# Nanobody variants against a cyanobacterial serralysin

A tryptophan on one of the target's helices was the most distinctive residue of this site, offering a broad aromatic face and a ring NH able to donate a hydrogen bond. The target was serralysin from Cyanophyceae, possibly a single domain of it, and the binder was a 118-residue nanobody. All structures and outcomes described here were computed, and none was verified by experiment.

Target sequence: MTSSLLSILPVVDDVLFDFAQSDSFWANLETAFGTSYDVVKATELRQQWKSRNFSQLPPIEVLSDEVLGTANGAYSSSKNKIYLSASFLNTASSASIINVILEEIGHYVDAQINQVDSAGDEGAIFAELVQGNSLDVATLDALRGENDQTTIIINGESIQVEQADFTGTPGNDNITGTSGDDNISGLDGNDTLSGLGGKR

Starting binder: EVQLVESGGGLVQPGGSLTLSCAASGFTGPILIMAWYRQAPGKKRELVAGITLAGTGKYMDSVKGRFTISRDNAKNSVYLQMNSLRAEDTAVYYCAALGVGPGGEDYWGQGTLVTVSS

The two are predicted to dock like this:
């Protein structure tokens, strides 16, 4: 685990704990994930986080820019993994790294509680709400209209992911693969940090 | 004053059926989630079933296919139809209203006892 992740992951855990404790939990879940999610699974997630049990969160794997391209992070529901850019981790502020990790956790939550993949950038909506921010209607509509799905290649395998391109401002996000320029990176075995996953 | 009042508990033989009802009153905002929890002696309270405002009902695995949750939003009421009851279903059943109003508060009823005896 890199030094920056070691200091950041406890902050992510605290954000999730505080969110699960909050009276706004259900209202914010509805805003991010719709009105038809699995209440039983959502309650289980809330109970885990309220007891500071984060062992079920997807492991984090750090990848080179040759694999992730310009994306700061990604989540794969098929692999149940969060991927983070090594250059992003080396250059970004702690606040930016926390935001990206929370967005990827939002995609994980959607995969757990919804059988049908939610439209738009539900991870970005989740990241704002769990940090106590409000979103106006225009920002919500913009995020719900985004397409953040793409394909990356890891060790020669094509993996569909949802990318983290969160800035909190519509139309000024770092968009990868959305203009028809897919960031297909790295046939060079860029799973350099597989040991970072699964540890909280 | 906010109140949740459960009814319909009682003694039933294995294989039998019961319908639990819960009437919610005094709420000033939407009730996002209505749910049934249960607590058996010596065990933690556990979620049995929950239903969203849109009517999506979900269940814990051990009751799936035997229990049905429904709600009537006009009456602010939630129901649990329990079929094919087993001894392990014996518990105090609690109605819950979750994520209520501007504060998003959770409210609980007083509980109704269900006893399944062979």
């Amino acid at each position: 685990m890199t030094s920056s992740l070691l200091s950041i992951l406890p902050v992510v855990d605290d954000v999730l704990f505080d969110f699960a404790q909050s009276d706004s939990f259900w209202a914010n879940l509805e805003t991010a994930f719709g009105t038809s999610y699995d209440v039983v699974k959502a309650t289980e997630l809330r109970q885990q986080w309220k007891s500071r049990n984060f062992s079920q969160l997807p492991p984090i794997e750090v990848l080179s820019d040759e694999v992730l391209g310009t994306a700061n992070g990604a989540y794969s529901s098929s692999k149940n993994k969060i991927y983070l850019s090594a250059s992003f981790l080396n250059t970004a502020s702690s606040a930016s790294i926390i935001n990206v990790i929370l967005e990827e956790i939002g995609h994980y939550v959607d995969a757990q509680i919804n059988q049908v993949d939610s439209a738009g950038d539900e991870g970005a909506i989740f990241a704002e709400l769990v940090q106590g921010n409000s979103l106006d209607v225009a920002t919500l509509d913009a995020l719900r209209g985004e397409n953040d799905q793409t394909t990356i290649i890891i060790n020669g395998e094509s993996i569909q992911v949802e990318q983290a391109d969160f800035t909190g401002t519509p139309g000024n996000d770092n968009i990868t693969g959305t203009s028809g320029d897919d960031n297909i990176s790295g046939l060079d075995g860029n799973d350099t940090l597989s040991g970072l996953g699964g540890k909280r | 004053e906010v109140q949740l009042v459960e009814s319909g508990g009682g003694l039933v033989q294995p294989g039998g059926s019961l319908t639990l009802s819960c009437a919610a009153s005094g709420f000033t905002g939407p009730i996002l989630i209505m749910a049934w929890y249960r607590q058996a002696p010596g065990k933690k309270r556990e979620l049995v079933a929950g239903i969203t405002l849109a009517g999506t009902g979900k269940y814990m695995d051990s009751v799936k296919g035997r229990f049905t949750i429904s709600r009537d939003n006009a009456k602010n009421s939630v129901y649990l139809q329990m079929n094919s009851l087993r001894a392990e279903d014996t518990a105090v059943y609690y109605c819950a209203a979750l994520g209520v109003g501007p504060g998003g508060e959770d409210y609980w009823g007083q509980g109704t006892l269900v006893t399944v005896s062979s």

Numbering runs sequentially along each chain, without an antibody scheme. Initially, binder L32, I33 and L98 gathered around target W26, CDR2 lay along the target loop from T35 to D38, and framework L47 rested on target V40 and T43. Each variant was built on the working design, meaning the best one so far.

## CDR3 and the end of CDR2

Applied to this binder, G103R was predicted to be detrimental to binding. The CDR3 glycine had only grazed target D23, and with arginine the binder could not be placed reliably. The loop may have needed glycine's flexibility more than a positive charge near that aspartate.

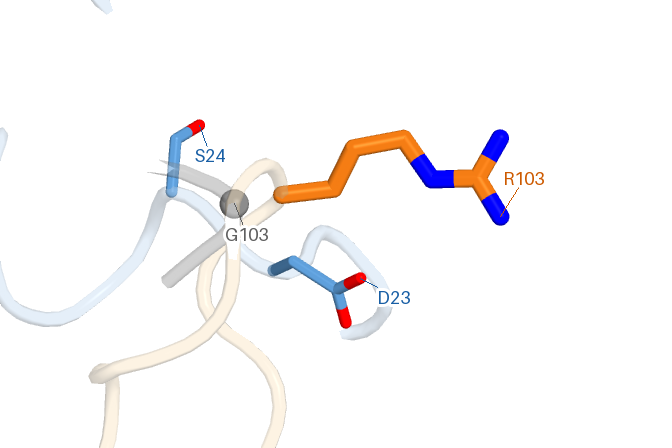
G103R laid onto the earlier pose near target D23 and S24, with the old side chain gray, the new one orange and target residues blue. In every panel, a dashed line is a polar contact in that particular model; the discussion ignores those that don't recur across predictions.

K58M modified CDR2, and predicted affinity fell. The lysine had lain against target D38 and V40, whereas the variant had no dependable binding geometry. Methionine is similarly long but lacks a polar tip, which may have mattered beside the aspartate.

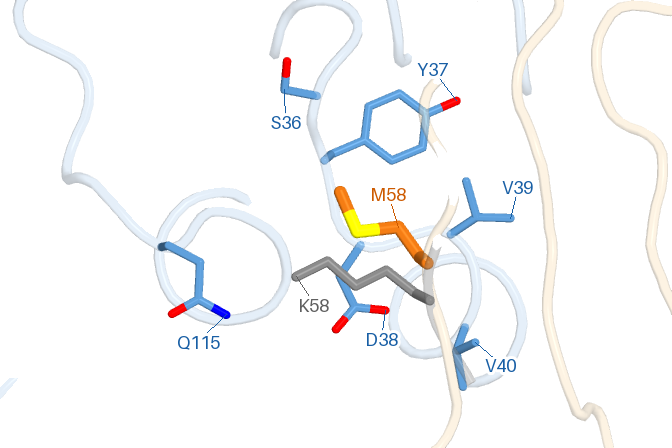
K58M beside target D38, V40 and their neighbors.

L98P, in CDR3, strengthened modelled binding and entered the working design. Leucine's packing against target W26 gave way to a hydrogen bond between the proline backbone and that tryptophan. The backbones of binder G99 and G104 also gained hydrogen bonds, to target R46 and the backbone of target Q21 respectively. Proline restricts the main chain, so it may have held the loop in a shape suited to these bonds.

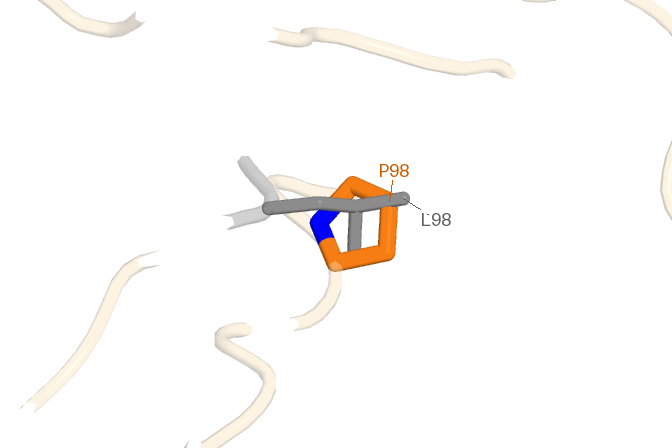
L98P, with the old binder laid onto the new pose and no target residue close enough to draw.

## Around target D38, V39 and W26

Once K58R was introduced, the binder was predicted to hold the target far more loosely. Lysine had packed against target D38, but arginine gave no credible complex. Positive charge alone was apparently insufficient, and the wider guanidinium group may have fitted poorly.

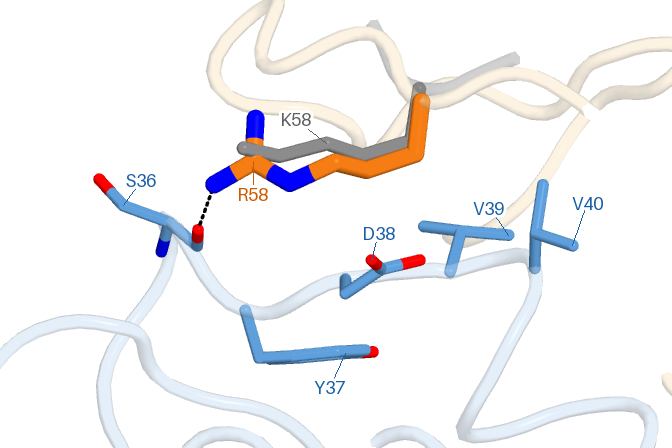
K58R against the target stretch from S36 to V40.

I33N greatly weakened predicted binding. This CDR1 isoleucine had touched both W26 and V39 of the target, and no reliable arrangement emerged with asparagine. Burying a polar amide between those hydrophobic side chains was probably costly.

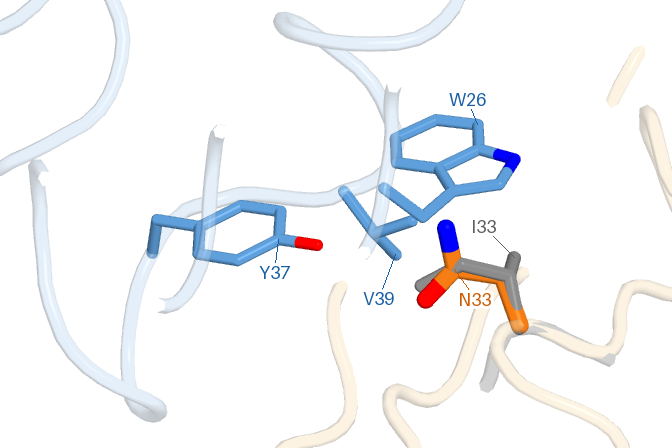
I33N on the earlier pose, with target W26, Y37 and V39.

The model's estimate was that K58Y weakened binding sharply. Lysine had rested on target D38, while the tyrosine variant's placement was uncertain. As with arginine, a large, flat group may have been hard to accommodate against the target loop.

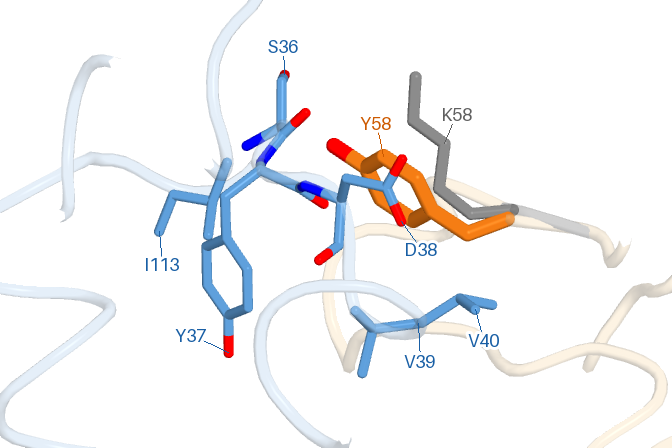
K58Y on the earlier pose, near target D38, V39 and V40.

In CDR3, V100F was predicted to be highly detrimental to binding. Valine had made only glancing contact with target W26. Phenylalanine can stack with tryptophan, but no trustworthy complex supported that here, and the contacts left the loss unexplained.

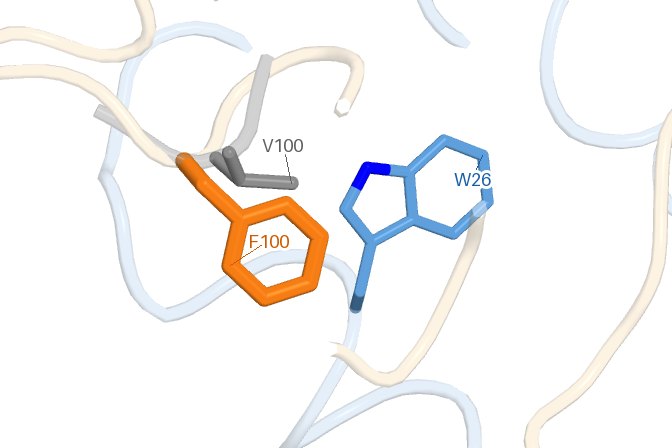
V100F next to target W26.

With I33W/G99V/V100L, computed affinity fell steeply. Binder I33 had packed against target W26 and V39, the G99 backbone had bonded to target R46, and V100 had brushed W26. The variant found no convincing fit. Every mutation added bulk, making crowding plausible, but none could be blamed individually.

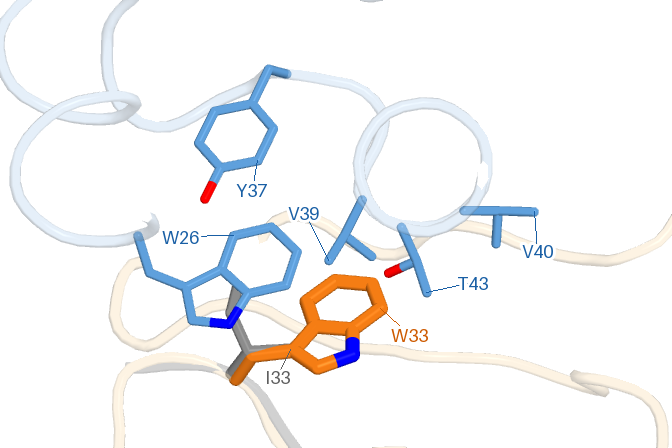
I33W from the combined variant, laid onto the earlier pose near target W26, V39 and T43.

## The interface rim and the CDR2 face

P102R, in CDR3, greatly weakened modelled binding. Proline had scarcely reached target D23, and arginine did likewise, forming no salt bridge. The contacts did not explain the drop, though losing proline's constraint on the loop may have contributed.

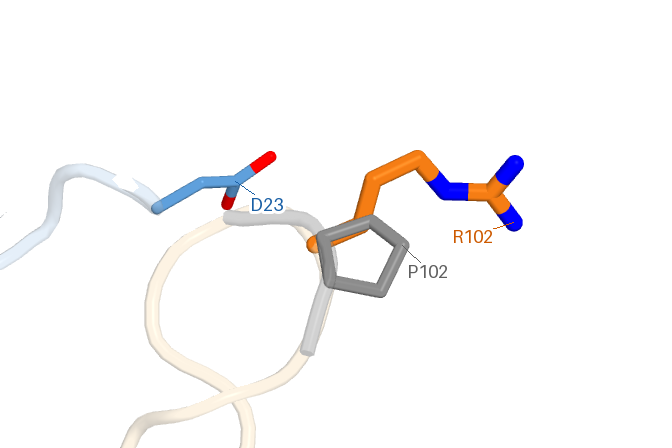
P102R near target D23.

Carrying I51W, the binder was expected to bind much more loosely. This CDR2 isoleucine had only skimmed target V39, and the variant could not be positioned with confidence. Tryptophan might have disturbed the nanobody's own packing beneath the loop.

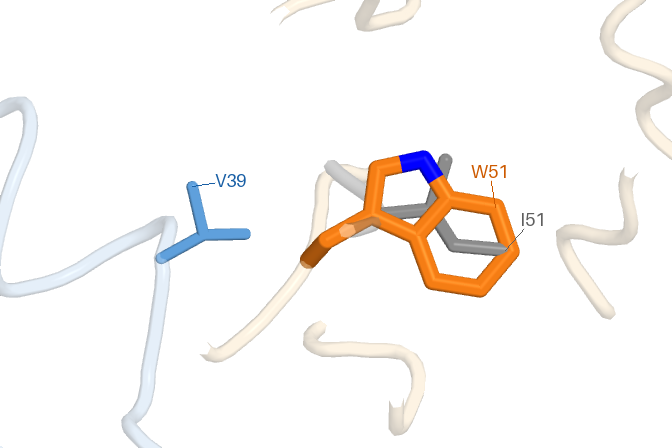
I51W on the earlier pose, with target V39.

T52E/K58H/G101I severely weakened predicted binding. Binder T52 had hydrogen-bonded to the backbone of target T35 and leaned on target Y37. Binder K58 had met target D38, and G101 had grazed target D23. No dependable complex remained. A glutamate near the loop bearing D38 could have been unfavorable, but the mutations' effects were not separated.

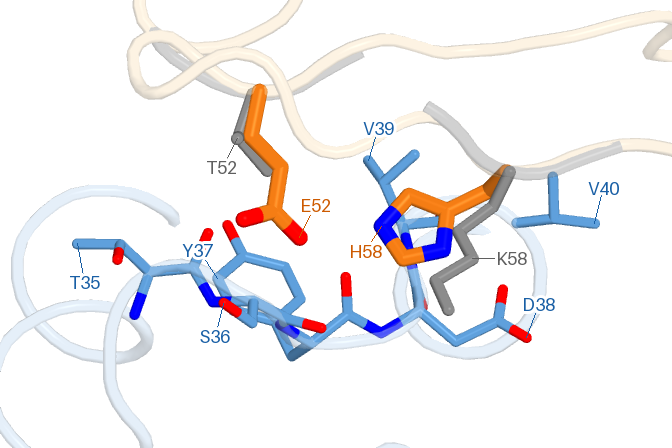
T52E and K58H on the earlier pose, along target T35 to V40.

## The W26 patch and its flanking loops

The prediction for I33V was stronger binding, and it joined L98P in the working design. Valine kept isoleucine's contacts with target W26 and V39, so no new partner explained the gain. Still branched and hydrophobic but one carbon smaller, it may have fitted more comfortably.

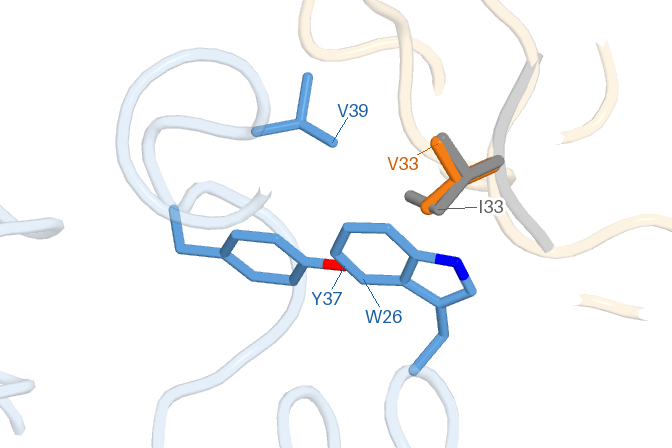
I33V among target W26, Y37 and V39.

T56Q/P98T/G99Y was predicted to be very harmful to binding. Binder T56 had bonded to the backbone of target T35 and touched target S36, while the P98 and G99 backbones had bonded to target W26 and R46 respectively. The variant had no reliable placement. With CDR2 and CDR3 altered together, the loss could not be traced to either.

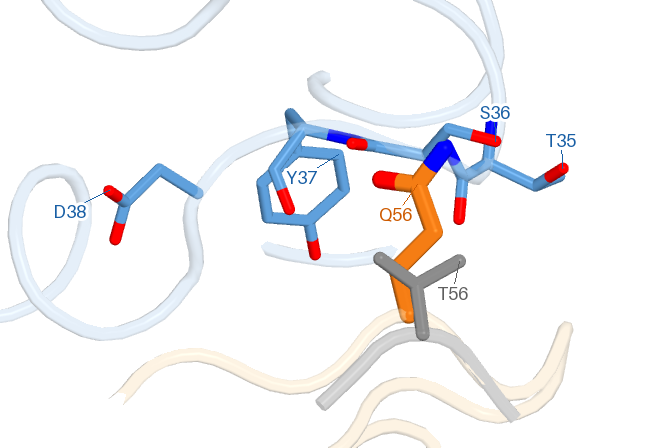
T56Q from the combined variant, on the earlier pose beside target T35 to D38.

I51W was tried again, now alongside V33, and computed affinity again fell steeply. Isoleucine's marginal contact with target V39 gave way to an uncertain complex. The smaller residue at binder position 33 evidently did not make tryptophan acceptable here.

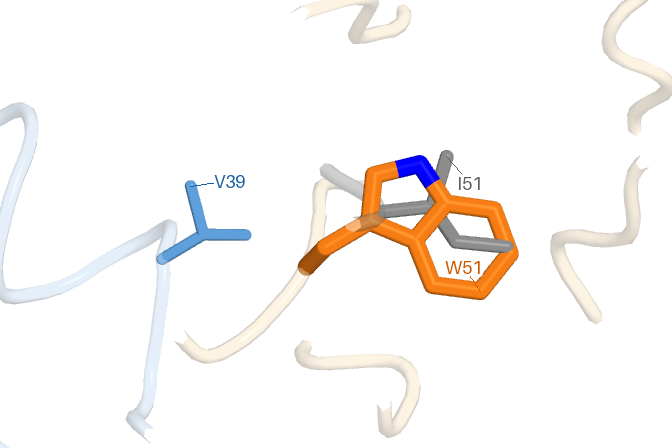
I51W laid onto the pose of the V33 design, with target V39.

G29N/K58S/P98L strengthened modelled binding and became the working design. Binder position 29, in CDR1, had no steady target contact before or after. Where K58 had only packed against target D38 and V40, serine both touched and hydrogen-bonded to D38, and also bonded to the backbone of target V39 and V40. A short hydroxyl side chain can suit the start of a helix, where backbone NH groups lack partners.

The restored L98 packed against target W26 in place of proline's backbone bond. Target R46 lost its bond to binder G99 but gained one to the G104 backbone, plus a salt bridge with binder D106. Serine's new bonds offered a plausible explanation for the gain, although no variant isolated its contribution.

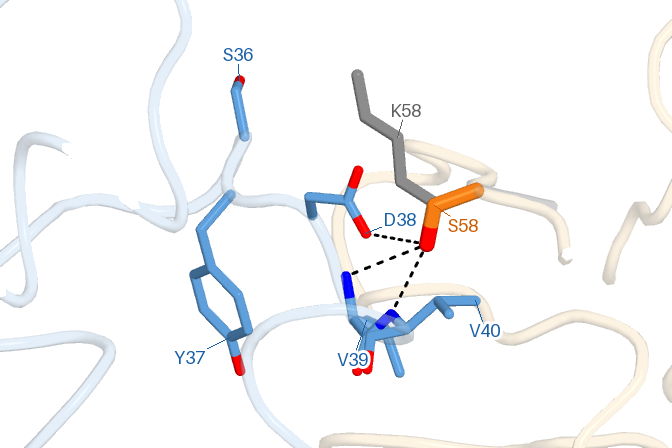
K58S with target S36, Y37, D38, V39 and V40.

## CDR2 along target T35 to V40

With Y59I in place, the binder was predicted to bind about as before. Both residues only brushed target V40, suggesting that this side chain contributed little. Neighboring binder S58 gained packing against target V39 and lost its bond to the V40 backbone. The mutation was not carried forward.

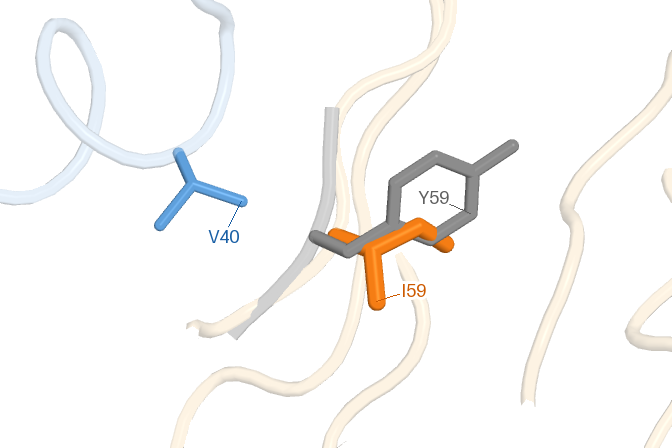
Y59I beside target V40.

T52L had essentially no effect on predicted binding. Threonine had bonded to the backbone of target T35 and touched Y37, whereas leucine lay across target T35, S36, Y37 and V39. Binder S58 also lost its hydrogen bond to target D38. Broader packing may have offset the missing bonds, and the working design kept threonine.

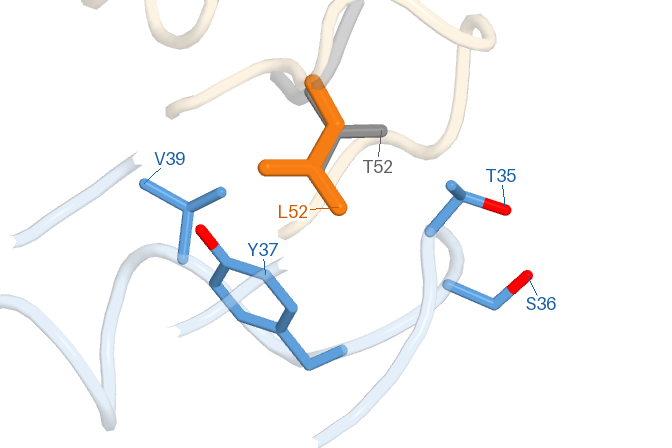
T52L with target T35, S36, Y37 and V39.

## The whole interface

The best design overall differed from the start by G29N/I33V/K58S, with position 98 back at leucine. It was predicted to bind far better than the starting binder, and its interface was modelled with confidence.

Final binder: EVQLVESGGGLVQPGGSLTLSCAASGFTNPILVMAWYRQAPGKKRELVAGITLAGTGSYMDSVKGRFTISRDNAKNSVYLQMNSLRAEDTAVYYCAALGVGPGGEDYWGQGTLVTVSS

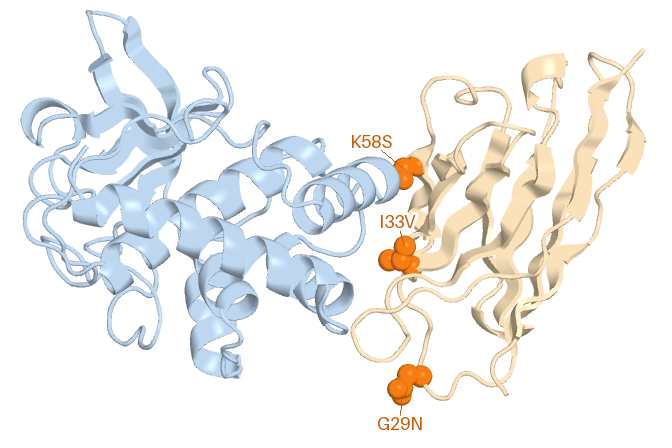
The final complex, with the target pale blue, the binder pale orange and side chains that differ from the start as orange spheres.

The predictions favored aliphatic side chains around the target's tryptophan: binder L32 against W26 and A27, a compact V33 against W26 and V39, and L98 against W26. Proline also served at 98, and outperformed leucine when that was the only difference. Framework L47 extended the hydrophobic contact to target V40 and T43.

Along the target loop, they favored small CDR2 residues. Binder T52, A54 and T56 covered target T35 to Y37, with leucine tolerated at 52, while S58 supplied a hydroxyl for target D38 and the adjoining backbone. In CDR3, the G104 backbone and an acidic D106 engaged target R46.

The predictions argued against asparagine at binder position 33, against methionine, arginine or tyrosine at 58, and against large aromatics at 51 or 100. They also disfavored replacing P102 or G103 with arginine, even with the target's acidic D23 nearby.